Q: The target is a DUF4404 family protein from Gammaproteobacteria, or possibly one domain of it.

Target sequence: MSKERIRELLGQLKEEIRRTDVDDELQAMMGELDADIHGVIENEEDVSAVVDRAKELEADFATRHPAAAGFFREVIDLLVRMGI

Starting minibinder sequence: SEKEAEEFLTKLVSTLITGLRNGEAPLDIFEKLETLSKNYFKKAGRGDADKMIDGAKETIESAVKSGDKKLAIEFLFIFVLTIILPVAIILRNN

Computed backbone of the complex, before any changes:
């Protein structure tokens, strides 16, 4: 039930992203997040794989927007605490 | 609970989409998402998520300060997608 609901919500977000003029680089980043979420709900990815993705997002994003580095660092820290 | 997580995510997504379609300012949208997220994670025993949410606020504020409204809107999507990850893990563990 919850898995199906998350899929529905992701579909709604994907449709709204498509209607929005989102930068190609950020659209790719959003697509990677979507894939990570699917991997988690299908029980195909563990927290370490998601953490590795978040580290890549931090590195890519911090060059353009240093304030975002703090956000992704806190995301990484939270996910590690939940996975341990 | 599963129901609380589903209601939270449903409200989070609908708040974002409705806000964007109504032309709301990105920070006004984020403040609604912030309230919903802090309330949910506190009830879920993950008040430690506040630092992540505060970091997201700083990011959106920085985008708005720089005049980059497009980036602020894009980060709202990133924030919501990123929030779904810990909630999905909570649901999987239950």
């Amino acid at each position: 039930m919850s898995k199906e609901r998350i899929r529905e919500l992701l579909g709604q977000l994907k449709e709204e992203i498509r209607r929005t003029d989102v930068d190609d680089e950020l659209q790719a980043m959003m697509g990677e997040l979507d894939a990570d979420i699917h991997g988690v709900i299908e029980n195909e990815e563990d927290v370490s794989a998601v953490v590795d993705r978040a580290k890549e997002l931090e590195a890519d994003f911090a060059t353009r927007h240093p304030a975002a580095a703090g956000f992704f660092r806190e995301v990484i820290d939270l996910l590690v605490r939940m996975g341990i | 609970s599963e129901k609380e997580a589903e209601e939270f995510l449903t409200k989070l997504v609908s708040t974002l989409i409705t806000g964007l379609r109504n032309g709301e300012a990105p920070l006004d949208i984020f403040e609604k998402l912030e309230t919903l997220s802090k309330n949910y994670f506190k009830k879920a025993g993950r008040g430690d998520a506040d630092k992540m949410i505060d970091g997201a606020k700083e990011t959106i504020e920085s985008a708005v300060k720089s005049g980059d409204k497009k980036l602020a809107i894009e980060f709202l999507f990133i924030f919501v997608l990123t929030i779904i990850l810990p909630v999905a893990i909570i649901l999987r563990n239950n």

A: All structures and outcomes here are computed rather than measured, with binding judged from how the interface scores in each predicted complex.

Q: What comes of mutating the binder's Glu74 to Leu, in helix 4?

A: It is predicted to bind about as well as the parent, the best design so far, which here is the starting sequence. Glu74 lies against target Val22 and Leu26 and hydrogen-bonds to the backbone of Asp23. Leucine keeps Leu26 and reaches Met30, but gives up Val22 and the hydrogen bond. With small gains and losses elsewhere too, the trade appears to even out, and the parent stays.

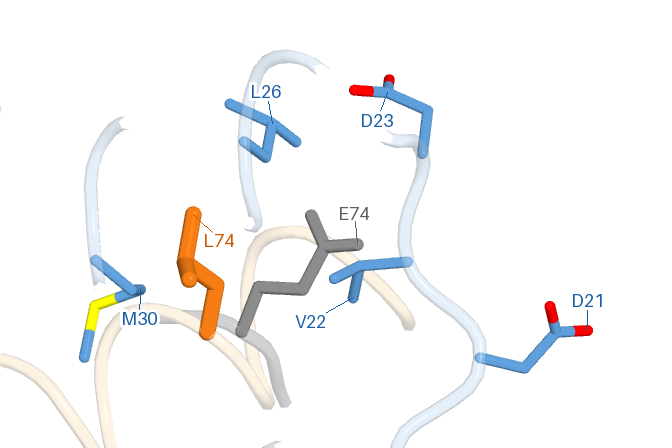
Binder Glu74 to Leu near target Val22, Asp23, Leu26 and Met30, with the old side chain gray, the new one orange and target residues blue. Here and below, any dashes link polar atoms that lie close in one sampled model; a bond that most other predictions lack is treated as absent in the text.

Q: What about Thr82 to Arg, further along that helix?

A: This mutation is predicted to bind worse and is dropped. Thr82 sits against target Phe71 and Val75, while arginine contacts Leu33, Phe72 and Val75. All are hydrophobic, so the likely cost is burying a long, charged side chain with no salt bridge to compensate.

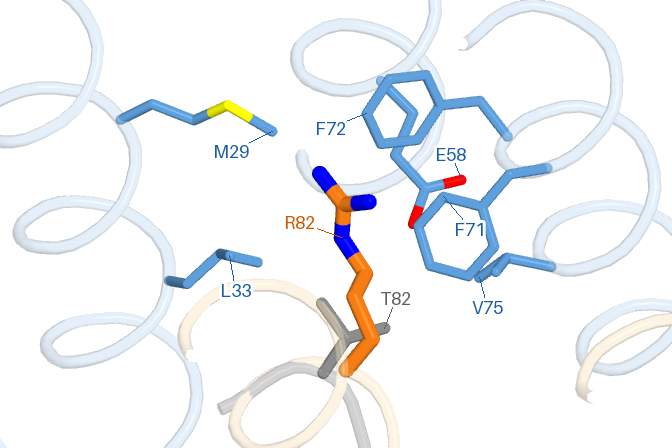
Binder Thr82 to Arg among target Leu33, Phe71, Phe72 and Val75.

Q: In binder helix 3, how does Gly55 to Ala fare?

A: It scores level with the parent. Glycine only grazes target Phe71, and alanine's methyl group makes proper contact with the ring. That small addition brings no clear benefit, so Gly55 remains.

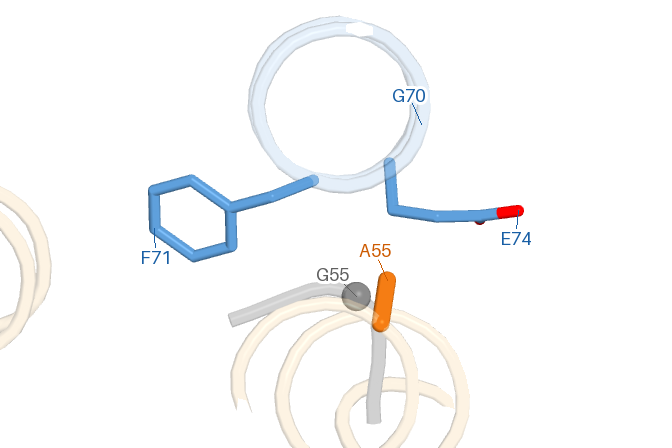
Binder Gly55 to Ala beside target Gly70, Phe71 and Glu74.

Q: And Leu20 to Ser, in binder helix 1?

A: The calculation has no preference, and the parent is unchanged. Leucine just brushes target Glu16, and serine is similarly distant from Glu16 and Thr20. There seems to be little interface here to lose.

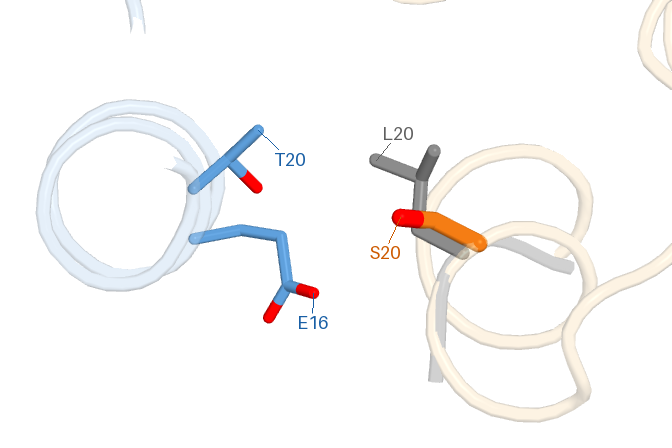
Binder Leu20 to Ser near target Glu16 and Thr20.

Q: What happens with Met52 to Ser, in helix 3?

A: The serine variant is a poorer predicted binder, so methionine stays. Met52 stretches across target Phe71, Glu74, Val75 and Leu78, whereas serine hardly reaches even Glu74. Binder Ile89 also loses contact with target Met82. A short polar side chain probably leaves this largely hydrophobic patch poorly covered.

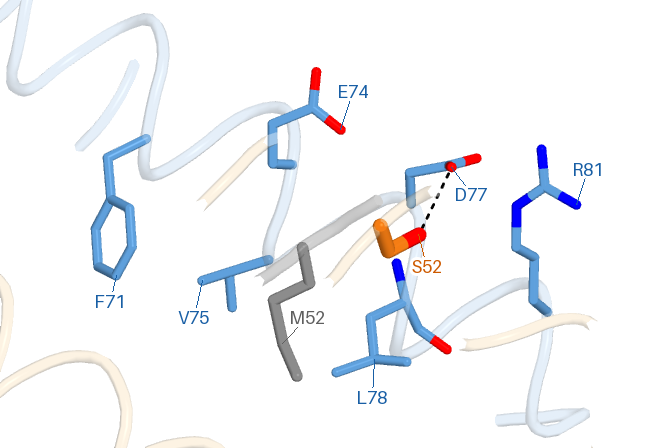
Binder Met52 to Ser facing target Phe71, Glu74, Val75 and Leu78.

Q: How does the model treat Ile84 to Ala, in helix 4?

A: It finds the variant about as likely to bind as the parent, which is retained. Alanine still touches target Ile37, as isoleucine does, and binder Thr10 picks up target Leu9. Because the contact survives with a smaller side chain, isoleucine's extra bulk appears dispensable.

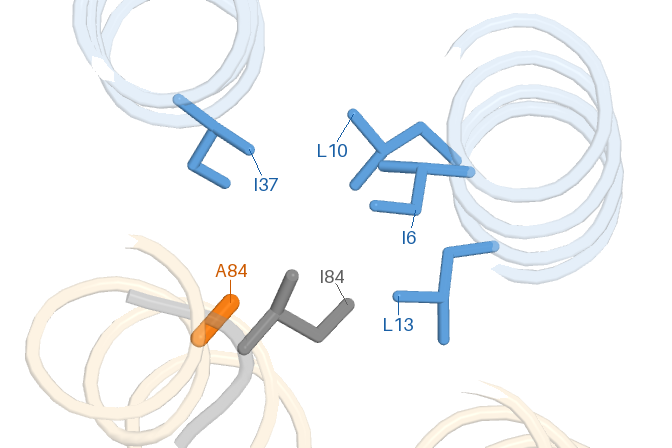
Binder Ile84 to Ala near target Leu13 and Ile37.

Q: Back in helix 1, what does Arg21 to His do?

A: Predicted binding is essentially unchanged. Arg21 forms a salt bridge with target Glu16 but also lies near the positive Arg19. Histidine hydrogen-bonds to Glu16 and avoids that meeting of like charges. Weaker attraction may be offset by less repulsion, and Arg21 stays.

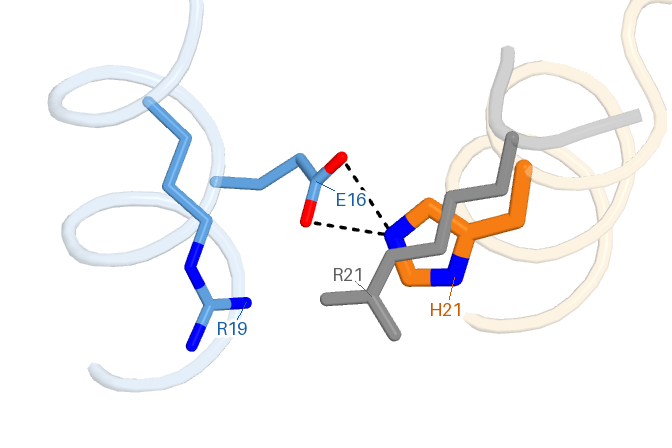
Binder Arg21 to His beside target Glu16 and Arg19.

Q: What if Gly55 goes to Gln?

A: This scores about the same as the parent and is not adopted. Where glycine scarcely meets target Phe71, glutamine lies along Gly70, Phe71 and Glu74. Binder Leu85 also gains target Leu79. Taken with the alanine result, this suggests there is room at position 55 but little reward for filling it.

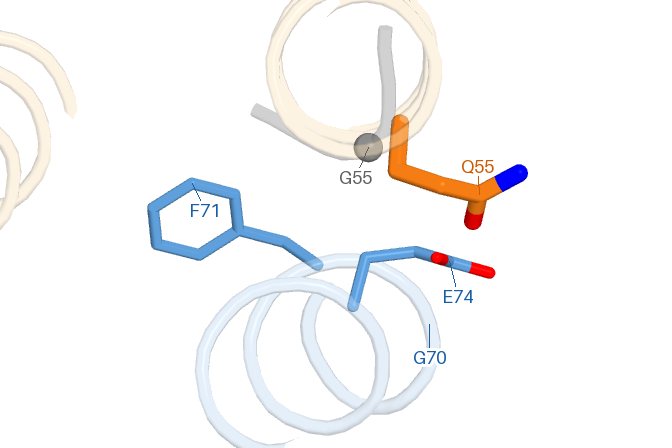
Binder Gly55 to Gln alongside target Gly70, Phe71 and Glu74.

Q: How does Lys70 to Asn turn out, early in helix 4?

A: It is neither favored nor disfavored by the calculation, so lysine remains. Lys70 makes a salt bridge with target Asp21 and a hydrogen bond to its backbone, and the shorter asparagine loses both. Asp21 is in a loop, where water may compete with these bonds and limit their value.

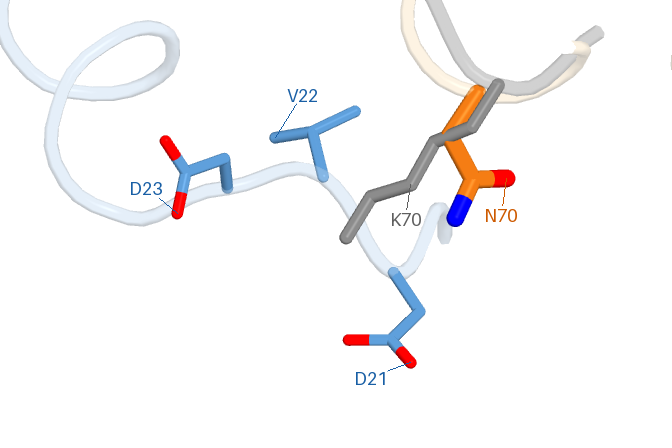
Binder Lys70 to Asn by target Asp21, Val22 and Asp23.

Q: And Arg46 to Gln, in the binder loop before helix 3?

A: The two designs are comparable predicted binders. Arg46 is close to the like charge of target Arg81. Neutral glutamine removes that pairing and only skims Leu78 and Met82. Any repulsion is apparently mild, and the parent stands.

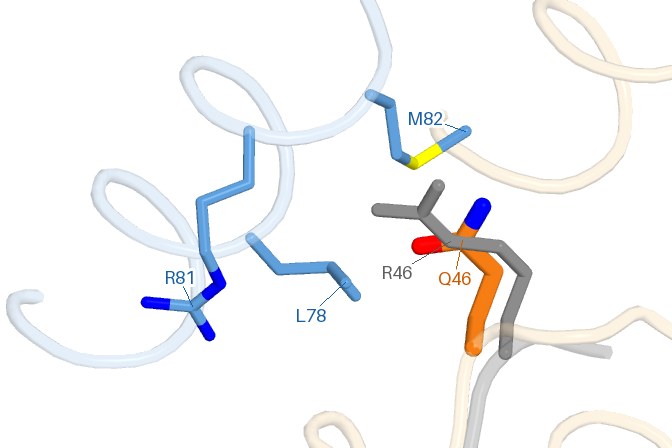
Binder Arg46 to Gln near target Leu78, Arg81 and Met82.

Q: What is the result of Pro86 to Leu, within helix 4?

A: It is predicted to bind better and becomes the new parent. Leucine touches the same target residues as proline: Leu78, Leu79 and Met82. The new contacts arise nearby, where binder Ile89 reaches target Val40 and binder Asn93 hydrogen-bonds to the backbone of target Met82. Proline cannot donate a helical backbone hydrogen bond, so replacing it may let this end of the helix settle better against the target.

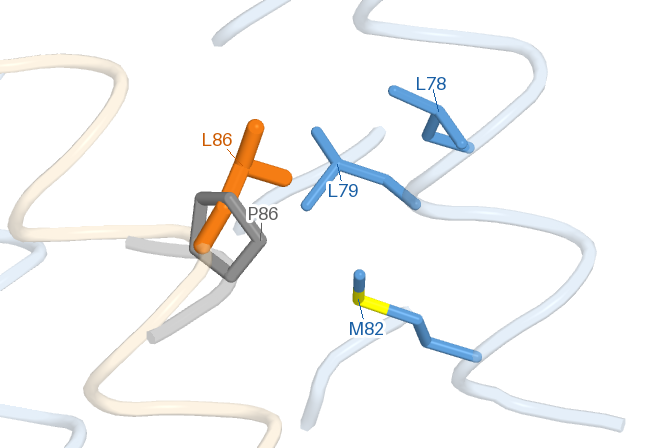
Binder Pro86 to Leu against target Leu78, Leu79 and Met82.

Q: With Leu86 in place, what does Ala49 to Gly do in helix 3?

A: It scores on a par with the new parent and is left out. Both residues make only glancing contact with target Leu78, so the methyl group seems to add little.

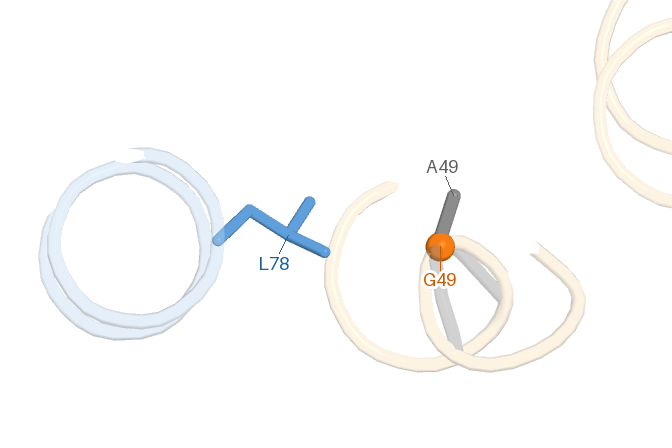
Binder Ala49 to Gly near target Leu78.

Q: What about Glu2 to Ile, at the start of helix 1?

A: By the model, binding is no more or less likely. In this parent, Glu2 hydrogen-bonds to the side chain and backbone of target Ser2. Isoleucine's side chain cannot, and binder Leu9 also loses target Ile6. These contacts near the chain ends appear to carry little weight, and the parent is kept.

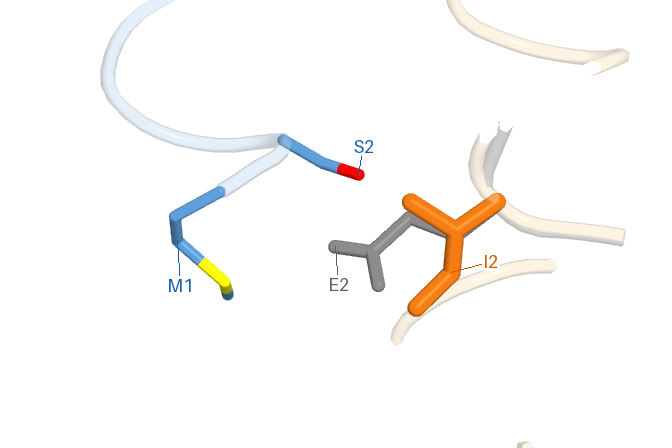
Binder Glu2 to Ile beside target Met1 and Ser2.

Q: And Glu2 to Met?

A: This too is predicted to bind much like the parent, and Glu2 stays. Methionine gives up the same hydrogen bonds and only brushes target Met1 and Ser2, while binder Leu9 again loses target Ile6. Neither a branched nor a flexible hydrophobic side chain finds much to hold here.

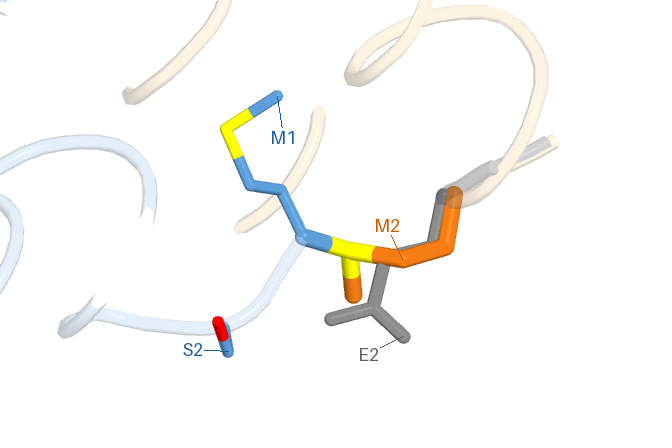
Binder Glu2 to Met beside target Met1 and Ser2.

Q: How does Leu86 to Asn compare?

A: It scores about even with the parent, which keeps Leu86. Asparagine retains target Met82 but loses Leu78 and Leu79, and binder Lys70 loses its salt bridge to target Asp21. That a polar residue matches leucine suggests the earlier gain owes more to removing proline than to adding hydrophobic contact.

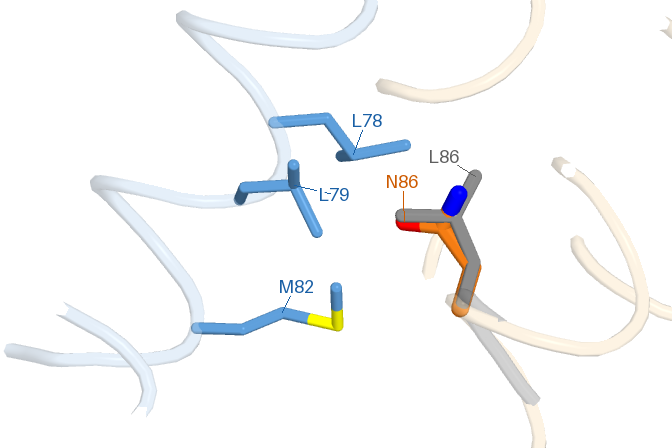
Binder Leu86 to Asn near target Leu78, Leu79 and Met82.

Q: What does the charge reversal Lys51 to Glu do in helix 3?

A: Predicted binding hardly moves, and the mutation is not carried forward. Both side chains lie against target Glu74, and glutamate brings a like charge close to it. Lysine has no salt bridge there to lose, and surrounding water may screen the new repulsion.

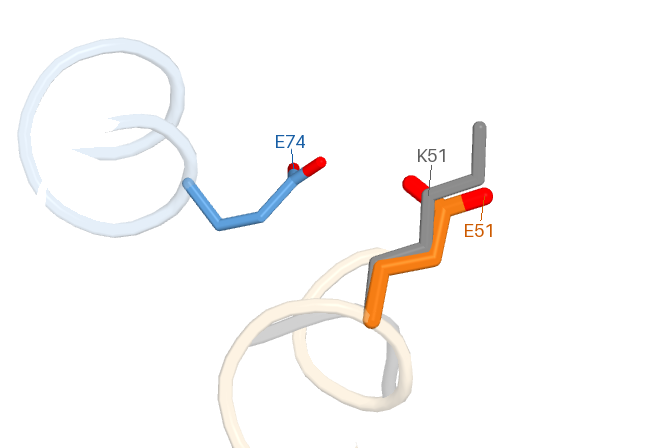
Binder Lys51 to Glu next to target Glu74.

Q: Returning to helix 4, what about Thr82 to Ile?

A: The calculation rates it alongside the parent, so threonine remains. Isoleucine keeps threonine's contacts with target Phe71 and Val75 and adds Leu33. Set beside the arginine step, this suggests that the site accepts a compact, uncharged side chain without rewarding extra hydrophobic surface.

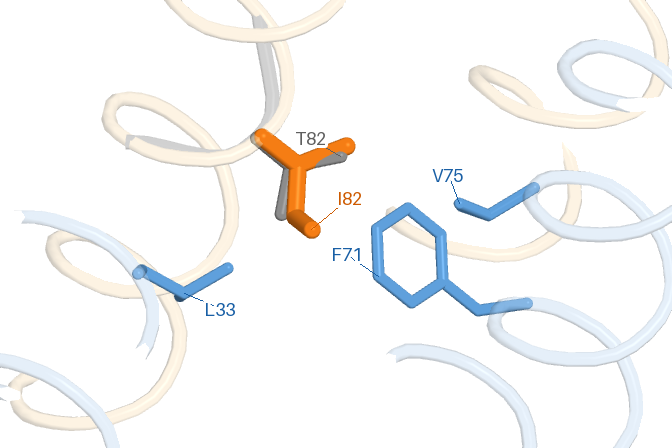
Binder Thr82 to Ile among target Leu33, Phe71 and Val75.

Q: What follows from the binder's Leu71 to Phe, in the same helix?

A: It scores above the parent and takes its place, with Leu86 carried along. Leucine contacts target His65, while phenylalanine reaches both His65 and Phe61. The larger, flat ring plausibly suits these aromatic neighbors. Other contacts shift too: binder Asp48 gains a backbone hydrogen bond with target Arg81, and binder Thr59 one to the backbone of target Ala68, while binder Leu86 loses target Leu78 and Met82. The benefit may therefore include a small reseating of the binder.

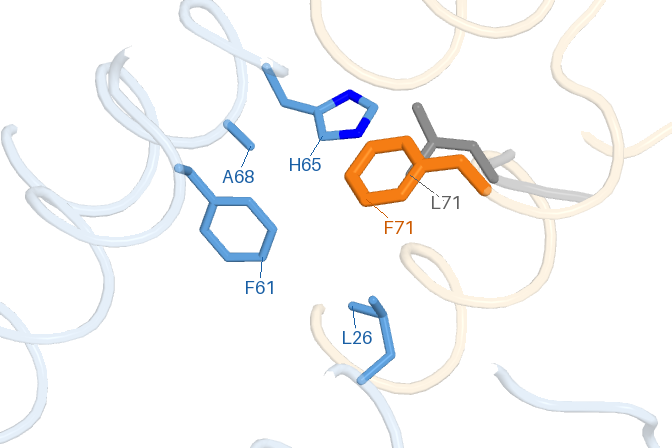
Binder Leu71 to Phe near target Leu26, Phe61, His65 and Ala68.

Q: On that parent, how does Arg21 to Lys fare?

A: Its predicted binding is about the same, and arginine is kept. Lysine loses the salt bridge with target Glu16 while staying near the positive Arg19. Since histidine and lysine both match arginine, that salt bridge seems to contribute little.

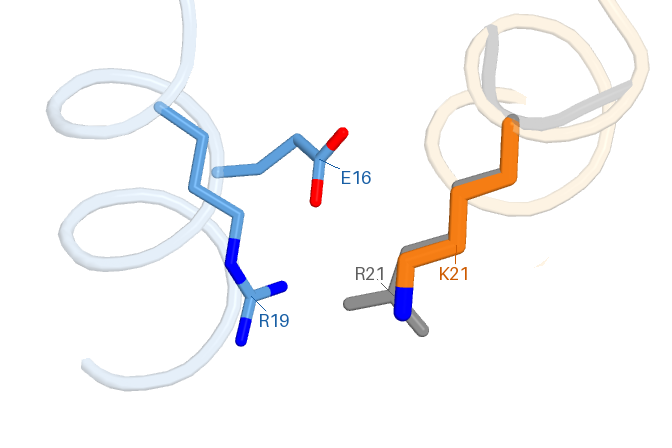
Binder Arg21 to Lys beside target Glu16 and Arg19.

Q: Which design is best overall?

A: The one carrying Pro86 to Leu and Leu71 to Phe. It is predicted to bind far better than the starting design, and its modelled interface is confident.

Final sequence: SEKEAEEFLTKLVSTLITGLRNGEAPLDIFEKLETLSKNYFKKAGRGDADKMIDGAKETIESAVKSGDKKFAIEFLFIFVLTIILLVAIILRNN

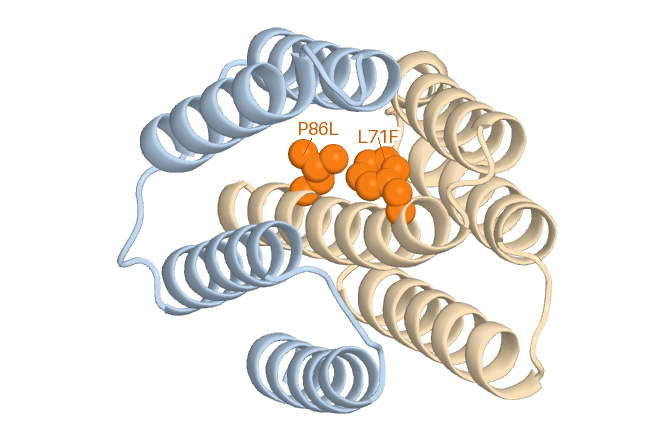
The whole final complex, with the target pale blue, the binder pale orange and the side chains that differ from the start as orange spheres.

Q: What does this target want from a binder?

A: The predictions favor a helix that lays hydrophobic side chains along the target's nonpolar surface. In binder helix 4, Phe77, Ile78 and Leu81 gather around target Met30, Phe75 and Phe79 meet target Phe71, and Leu85 and Ile89 cover Ile37, Val40 and Val50. These positions are not mutated here, so their importance is inferred from contacts alone.

The direct comparisons favor an aromatic ring at binder position 71, beside target Phe61 and His65, and a long hydrophobic side chain such as methionine at 52, across target Phe71, Val75 and Leu78. Position 82 suits a compact, uncharged residue such as threonine or isoleucine, and at 86 leucine and asparagine serve about equally.

The choices to avoid, by the model, are serine at 52, arginine at 82 and proline at 86. Binder positions 2, 21, 46, 51, 70 and 74 tolerate the changes in charge or hydrogen bonding tried there. Overall, the calculation favors covering the target's hydrophobic and aromatic patches from a proline-free helix more than tuning the polar contacts around them.